# Substitutions in a minibinder against phosphopantetheine adenylyltransferase

The target is phosphopantetheine adenylyltransferase from Lactobacillaceae.

Target sequence: MSIALFPGSFDPLTNGHLDIIERASLMFDKVVVGVGYNTGKKALFTPEEKLALISEVVSDLPNVEVAIMHGLTVQFMAEIGARFIVRGLRNSKDFEYERDIAGVNSALADVETILLLAKPENQNISSSMVKEIGSMGADNMAKFVPKVVVDALKERLN

Starting binder: DEFTYEEFIDGLEEELGEIPEEYLALLDRVFRRQLEESGDEEDEEVKSEIYQDMFDRLFGLGD

Folding the sequences together gives this model.
Amino acid sequence: MSIALFPGSFDPLTNGHLDIIERASLMFDKVVVGVGYNTGKKALFTPEEKLALISEVVSDLPNVEVAIMHGLTVQFMAEIGARFIVRGLRNSKDFEYERDIAGVNSALADVETILLLAKPENQNISSSMVKEIGSMGADNMAKFVPKVVVDALKERLN
Amino acid sequence: DEFTYEEFIDGLEEELGEIPEEYLALLDRVFRRQLEESGDEEDEEVKSEIYQDMFDRLFGLGD
């Protein structure tokens, strides 16, 4: 019984995130997509809105659940029975920081961090880039986010 | 305003109580590596951003 947590702000969810979710769902018995808060930036969507959007996107993945996270990440993992953290890597700077954070989390609890390399087509996708493109009204967002997310962004940004 | 060392530590203490010395040492190592990579080790705004991001990554509050 292996349960993995994929934590993030998902503001919004991107095709890069979805790729990681789908690949993790093939590696673990269960994947929980953990929606966190971003205290350093104003969020575009509420955690409840993100929960709804992400749940729709992953609805055809029977072993994927979505939850709102609170408190220390490793304490949340203990509550849901997860022993694995999954993160995606887009570049070498991502790796060094993820390695450091993984070290901190494993010092606090018996957890393991799994790092998946982003596919080439997803290496330049970020939630920040998507927000910028969407604010300009471009229909090219469909290349970067799922359809339901395109619709949500158009409604929120216009 | 700025996210300070004290705010970072207060958040940790709220969740952990007394913070083990080895945990503080590990966090300090991560902070210093990020600060060295920034190239501006004396900029208080840079330090604040690093503490904020570390907090967000550890406490279910961030990316």

All structures and binding outcomes here are computed predictions, not measurements.

## Leu16Ile

Predicted binding by the Leu16Ile mutant resembles that of the starting binder, which remains the working design. In the binder's first helix, either isomer rests against target Leu72, suggesting that this hydrophobic contact tolerates different branching.

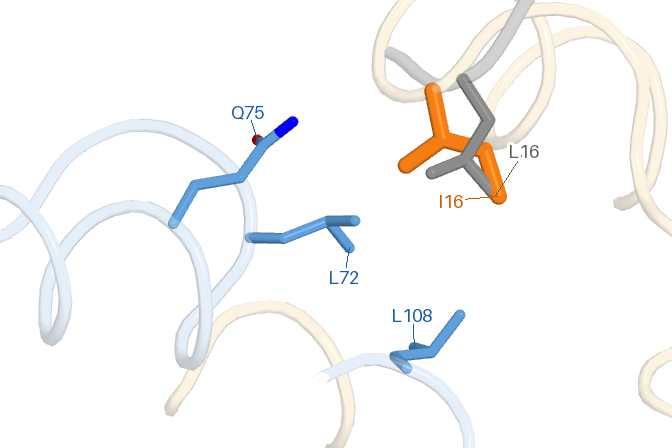
Leu16Ile, with the old side chain gray, the new one orange, and target Leu72, Gln75 and Leu108 blue. These views use one predicted model apiece and draw its polar contacts as dashes; the discussion ignores those that don't recur across predictions.

## Ile50Val

The binder bearing Ile50Val is predicted to outperform the working design, and the substitution is kept. Neither residue at this third-helix position makes lasting contact with the target, but binder Met54 now meets target Ile101. The smaller side chain may act indirectly, letting the helix settle differently.

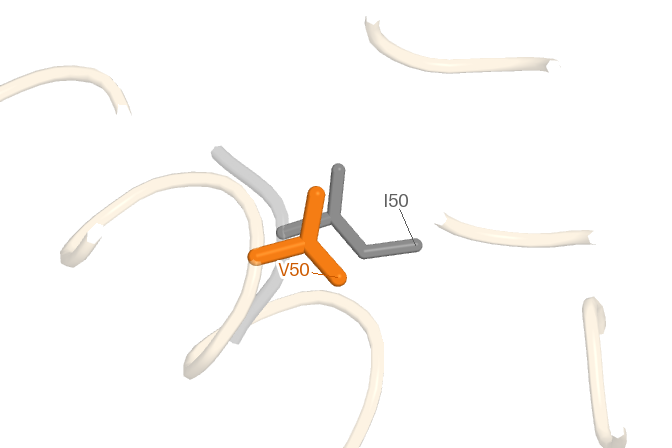
Ile50Val, with no target residue near enough to draw.

## Gly62Ser

The Gly62Ser form grips the target more tightly in the model and becomes the working design. In the binder's tail, glycine only grazes target Tyr37, whereas serine hydrogen-bonds to target Arg87 and, through its backbone, to Ser9. This anchoring appears to outweigh a hydrogen bond lost between binder Gln52 and target Thr39.

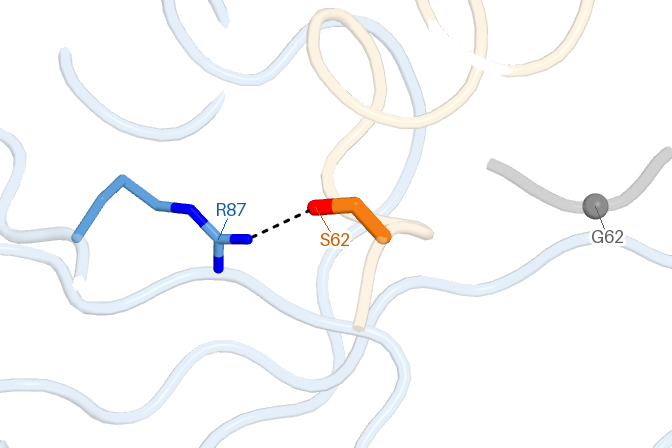
Gly62Ser beside target Arg87, with the old binder overlaid on the new pose.

## Asp53Asn

When Asp53Asn is introduced, the modelled complex is weaker, so aspartate stays. This third-helix residue lies against target Tyr97, which asparagine scarcely reaches. Binder Arg57 also loses its packing with target Glu98, and binder Gly60 its backbone bond to target Gly36. The negative charge may help position Arg57, one helical turn away.

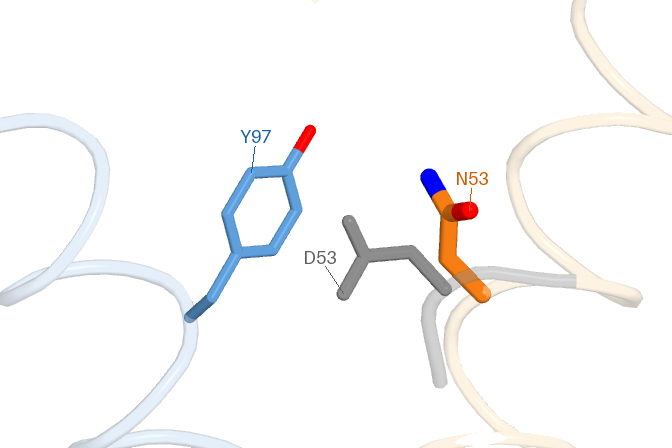
Asp53Asn beside target Tyr97.

## Ile19Leu

Ile19Leu is expected to weaken the complex greatly and is dropped. Neither isomer, in the loop after the first helix, steadily touches the target, yet contacts elsewhere lapse, including binder Met54 with target Ile101. The contacts do not explain so large an effect.

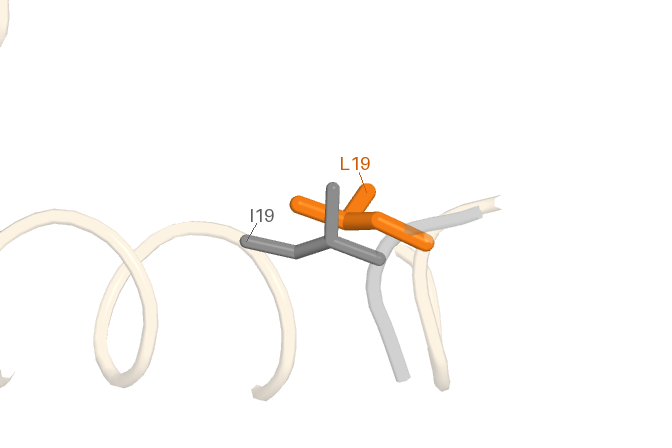
Ile19Leu, with no target residue close enough to show.

## Tyr23Phe

Per the model, Tyr23Phe probably leaves recognition of the target intact, and the working design is unchanged. The second-helix ring keeps its contact with target Leu108 and adds Val104, so the hydroxyl seems dispensable on this nonpolar patch.

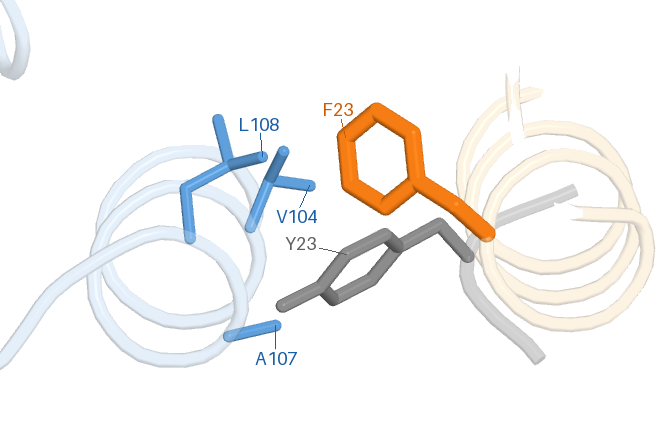
Tyr23Phe with target Val104, Ala107 and Leu108.

## Asp63Tyr

Predicted binding by the Asp63Tyr mutant falls far behind that of the working design, which is retained. The binder's terminal aspartate forms a salt bridge with target Arg90, touches Ser126 and hydrogen-bonds to Ser127. Tyrosine holds none of these contacts, presumably because a bulky neutral ring cannot replace a compact carboxylate.

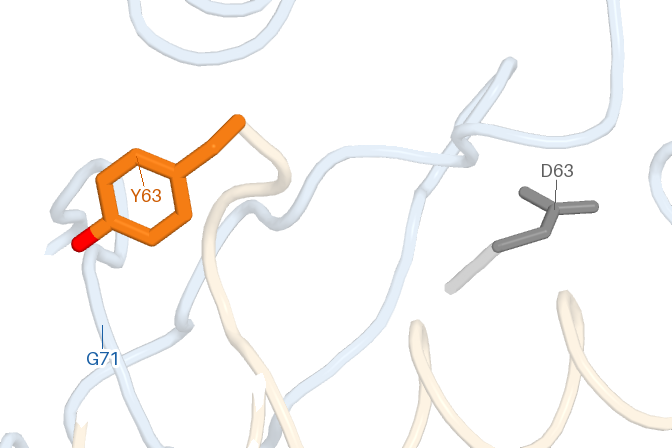
Asp63Tyr with target Gly71, the old binder overlaid on the new pose.

## Leu12Phe/Arg57Met/Leu58Val

The binder bearing Leu12Phe/Arg57Met/Leu58Val is predicted to underperform severely and is set aside. The model cannot place it reliably. In the working design, binder Leu12 touches target Leu72, binder Arg57 pairs with target Asp94 and Glu98, and binder Leu58 covers target Ile101 and Val104. Methionine cannot form those salt bridges, but no single substitution can be blamed.

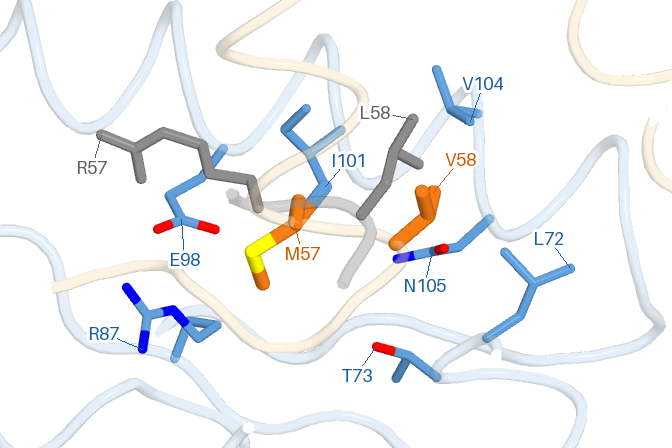
Arg57Met/Leu58Val among target residues including Thr73, Glu98, Ile101 and Val104.

## Asp53Tyr

The Asp53Tyr form is computed to grip less tightly and is not kept. Tyrosine still lies against target Tyr97, but the backbone bond from binder Gly60 to target Gly36 disappears, as it does with asparagine. Both results suggest that charge matters here beyond packing.

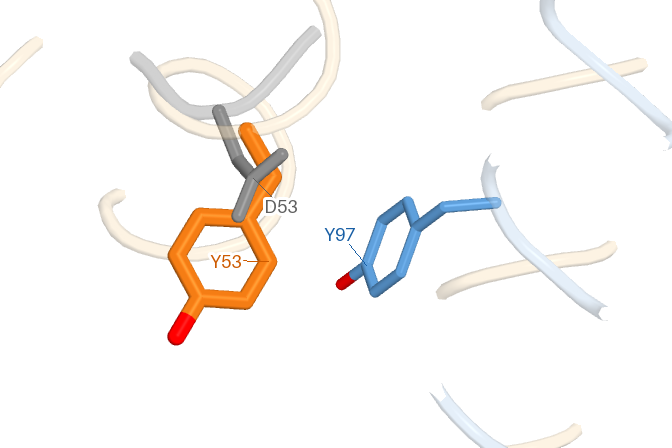
Asp53Tyr beside target Tyr97.

## Glu15Leu/Tyr23Glu/Asp53Leu

When Glu15Leu/Tyr23Glu/Asp53Leu is introduced, the predicted complex is much weaker, and the mutant is discarded. Binder Leu15 keeps target Leu72 and Gln75 but loses Gly71, while binder Glu23 meets target Ala107 instead of Leu108. Binder Leu53 still touches target Tyr97, though binder Arg57 loses its bridge to target Asp94. Adding charge at a nonpolar patch and removing it at position 53 may both contribute.

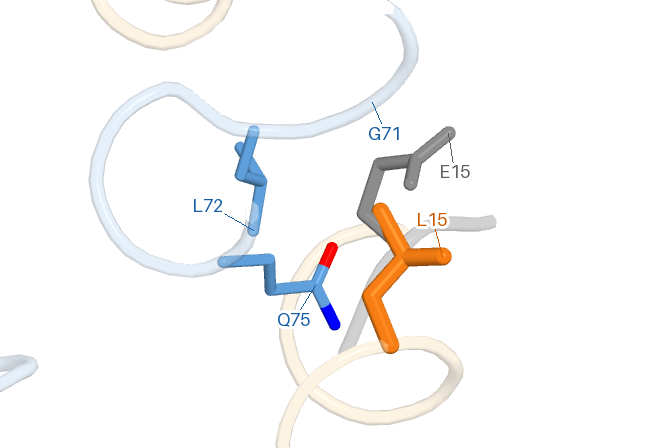
Glu15Leu with target Gly71, Leu72 and Gln75.

## Leu27Ala/Leu61Ile/Asp63Thr

Leu27Ala/Leu61Ile/Asp63Thr is expected to weaken the complex sharply and is not adopted. No dependable binding geometry emerges. Alanine shortens a side chain that reaches target Val104, isoleucine reshapes one lying along target Gly36, Tyr37 and Asn38, and threonine removes the charge facing target Arg90. Any of these could matter.

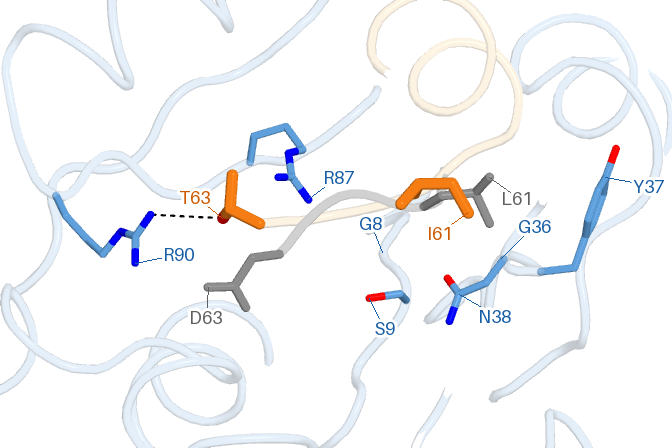
Leu61Ile/Asp63Thr among target residues including Gly36, Tyr37, Asn38 and Arg90.

## Gly60Val

Per the model, Gly60Val probably impairs recognition severely, so glycine stays. At the start of the binder's tail, Gly60 makes backbone hydrogen bonds with target Gly8, Gly36 and Thr73. The mutant's placement is uncertain, plausibly because so close an approach leaves no room for a branched side chain.

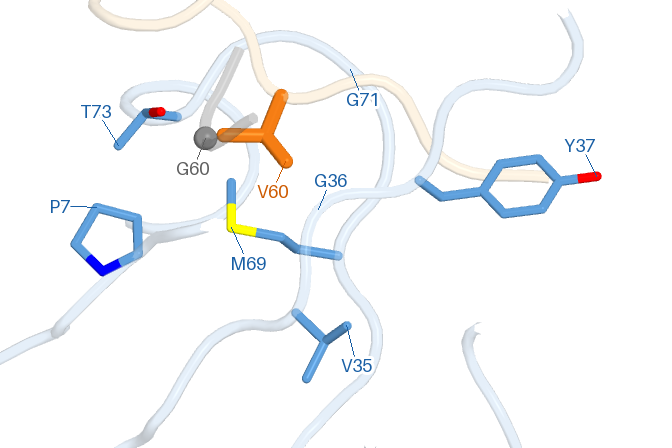
Gly60Val overlaid on the earlier pose, near target Pro7, Gly36 and Thr73.

## Leu16Phe/Leu58Pro/Leu61Lys

Computed binding by the Leu16Phe/Leu58Pro/Leu61Lys mutant trails far behind, and the working design stands. No trustworthy arrangement is found. Binder Leu58 bonds through its backbone to target Thr73, and proline could distort this end of the third helix. Extra bulk against target Leu72 or a new charge beside target Tyr37 could also contribute.

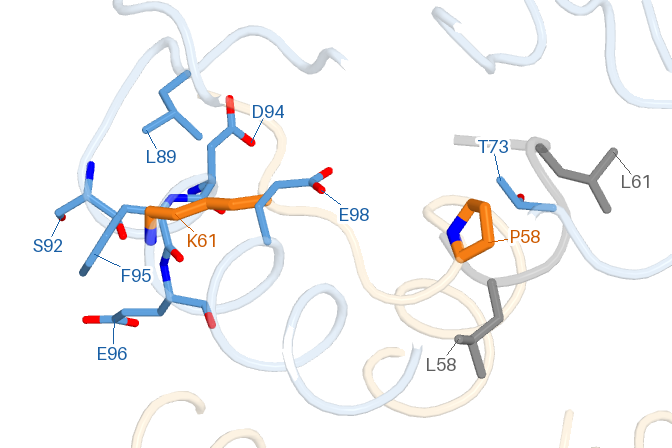
Leu58Pro/Leu61Lys overlaid on the earlier pose, near target Thr73, Asp94 and Glu98.

## Leu16Arg/Leu26Phe/Leu27Lys

The binder bearing Leu16Arg/Leu26Phe/Leu27Lys greatly underperforms the working design in the prediction and is dropped. Its position on the target is unresolved. Binder Leu16 normally meets target Leu72, while binder Leu26 and Leu27 meet target Val104. Charged side chains probably suit these nonpolar partners poorly, although their effect is not separated from the phenylalanine's.

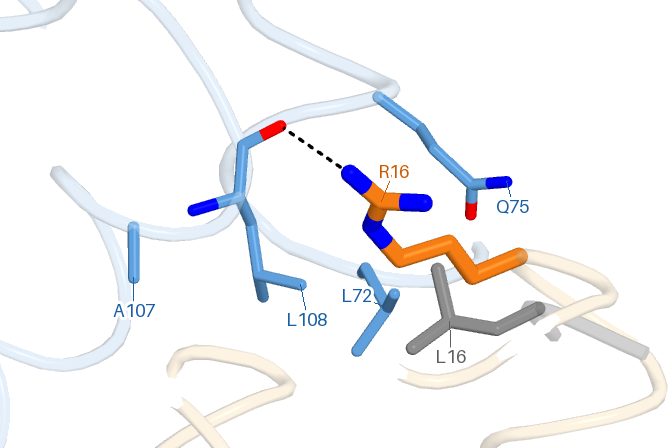
Leu16Arg with target Leu72, Gln75, Ala107 and Leu108.

## Gly60Asn

The Gly60Asn form is predicted to grip far less tightly and is not retained. Asparagine gives up the backbone bonds to target Gly8 and Gly36, instead touching Met69 and His70 and hydrogen-bonding to Gly71 and Thr73. The binder shifts, and its Leu12 and Glu15 leave target Leu72. The new contacts apparently cannot repay the loss of glycine's close fit.

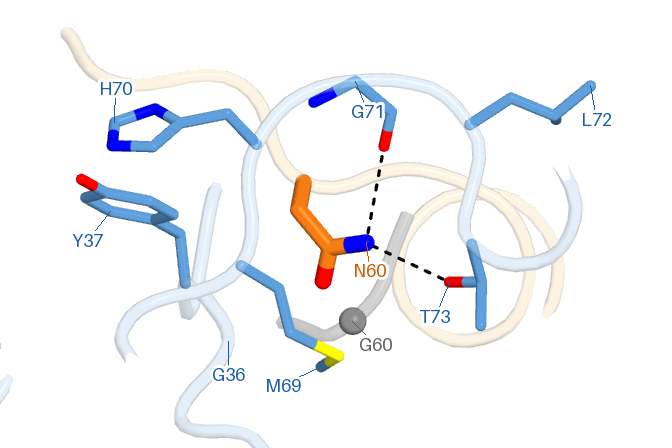
Gly60Asn near target Met69, His70, Gly71 and Thr73, with the old binder overlaid on the new pose.

## Arg33Gln/Glu37Ser/Leu61Ile

With Arg33Gln/Glu37Ser/Leu61Ile introduced, the modelled complex is much weaker, so nothing is carried forward. The mutant cannot be positioned with confidence. Neutral residues preclude the second helix's salt bridges, from binder Arg33 to target Asp100 and from binder Glu37 to target Arg99, but the altered branching in the tail may share responsibility.

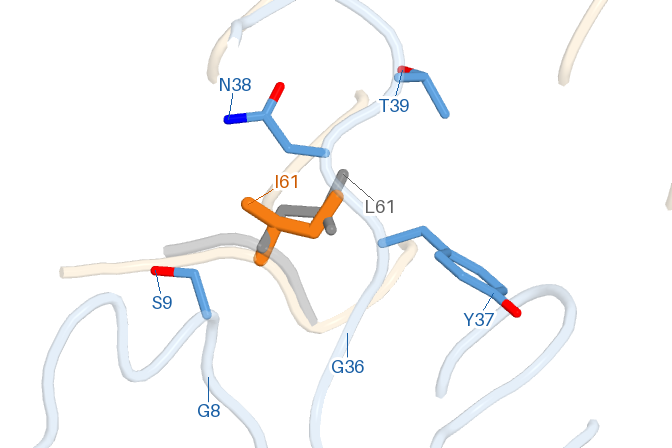
Leu61Ile among target residues including Gly36, Tyr37 and Asn38.

## Gly60Arg

Gly60Arg is expected to weaken the complex drastically, and glycine again stays. No reliable structure replaces the one in which binder Gly60 bonds to target Gly8, Gly36 and Thr73. Nonpolar, polar and charged replacements all fare poorly, pointing to a need for glycine's small size or backbone freedom.

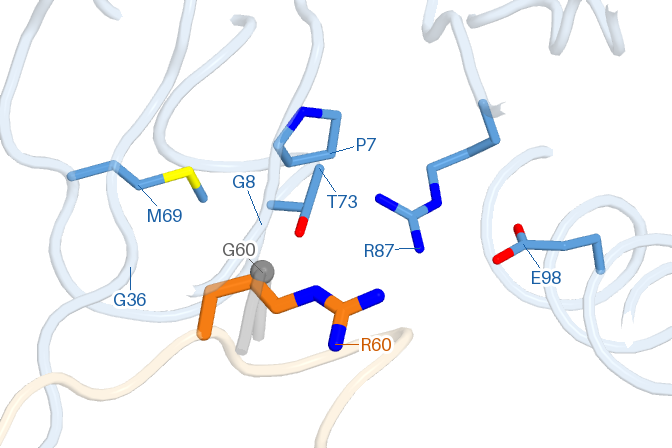
Gly60Arg overlaid on the earlier pose, near target Gly8, Gly36, Thr73 and Arg87.

## Glu6Ala/Tyr23Phe/Gln34Arg

Per the model, Glu6Ala/Tyr23Phe/Gln34Arg probably enhances recognition, and all three substitutions are kept. In the second helix, binder Gln34 hydrogen-bonds to target Asp100 and the Glu96 backbone. Arginine forms salt bridges with both acids and still lies against Tyr97, despite the like charge of target Arg99 nearby. Binder Phe23 adds target Val104 and Ala107 to its contact with Leu108, while binder position 6 has no lasting contact before or after. Since Tyr23Phe alone changes little, the arginine is a plausible source of the gain, but no mutant isolates it.

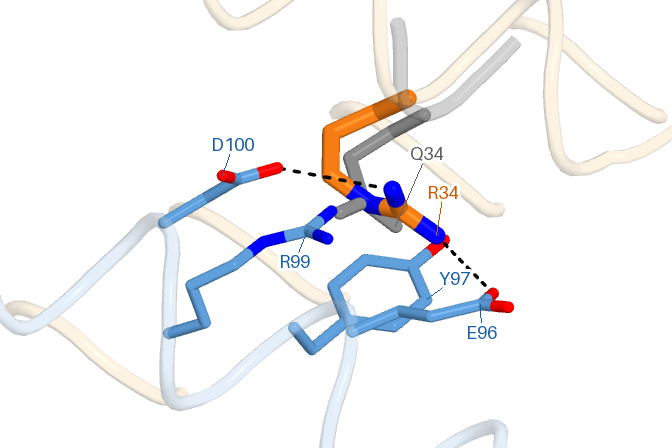
Gln34Arg with target Glu96, Tyr97, Arg99 and Asp100.

## Glu6Ala/Tyr23Phe/Gln34Arg/Ile50Val/Gly62Ser

The best design combines these substitutions. It is predicted to bind far better than the starting binder, with a confidently modelled interface.

Final sequence: DEFTYAEFIDGLEEELGEIPEEFLALLDRVFRRRLEESGDEEDEEVKSEVYQDMFDRLFGLSD

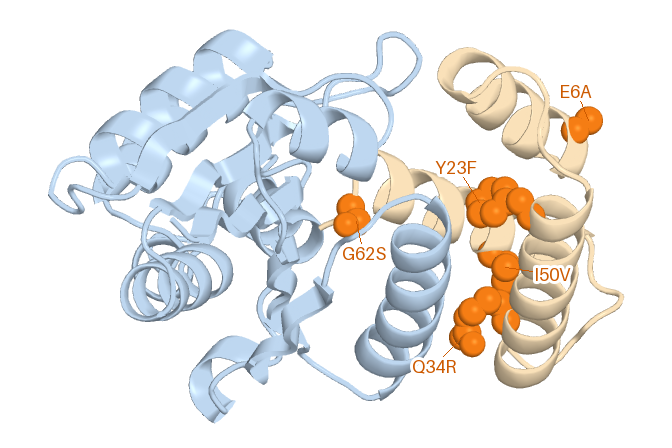
The final complex, with the target pale blue, the binder pale orange and side chains that differ from the start as orange spheres.

## What the target wants from a binder

The predictions favor a closely fitted tail: glycine at 60 against target Gly36 and Thr73, serine at 62 bonding to target Ser9 and Arg87, and aspartate at 63 facing target Arg90 and Ser127. Binder Leu61 packs alongside, though it is never varied alone.

On the helices, they favor hydrophobic side chains at binder positions 12, 16, 23, 27, 54 and 58, covering target Leu72, Ile101, Val104 and Leu108. Complementary charges border this patch: binder Arg33, Arg34 and Arg57 meet the target's acids from Asp94 to Asp100, and binder Glu37 meets target Arg99. Aspartate is preferred at binder position 53, as are Ile19 and Val50, which have no steady target contact.

The predictions argue against replacing binder Gly60, neutralizing Asp53 or putting a bulky ring at 63. On the less direct evidence of combined substitutions, they also discourage charge on the hydrophobic face, proline in the third helix and removal of the helical salt bridges.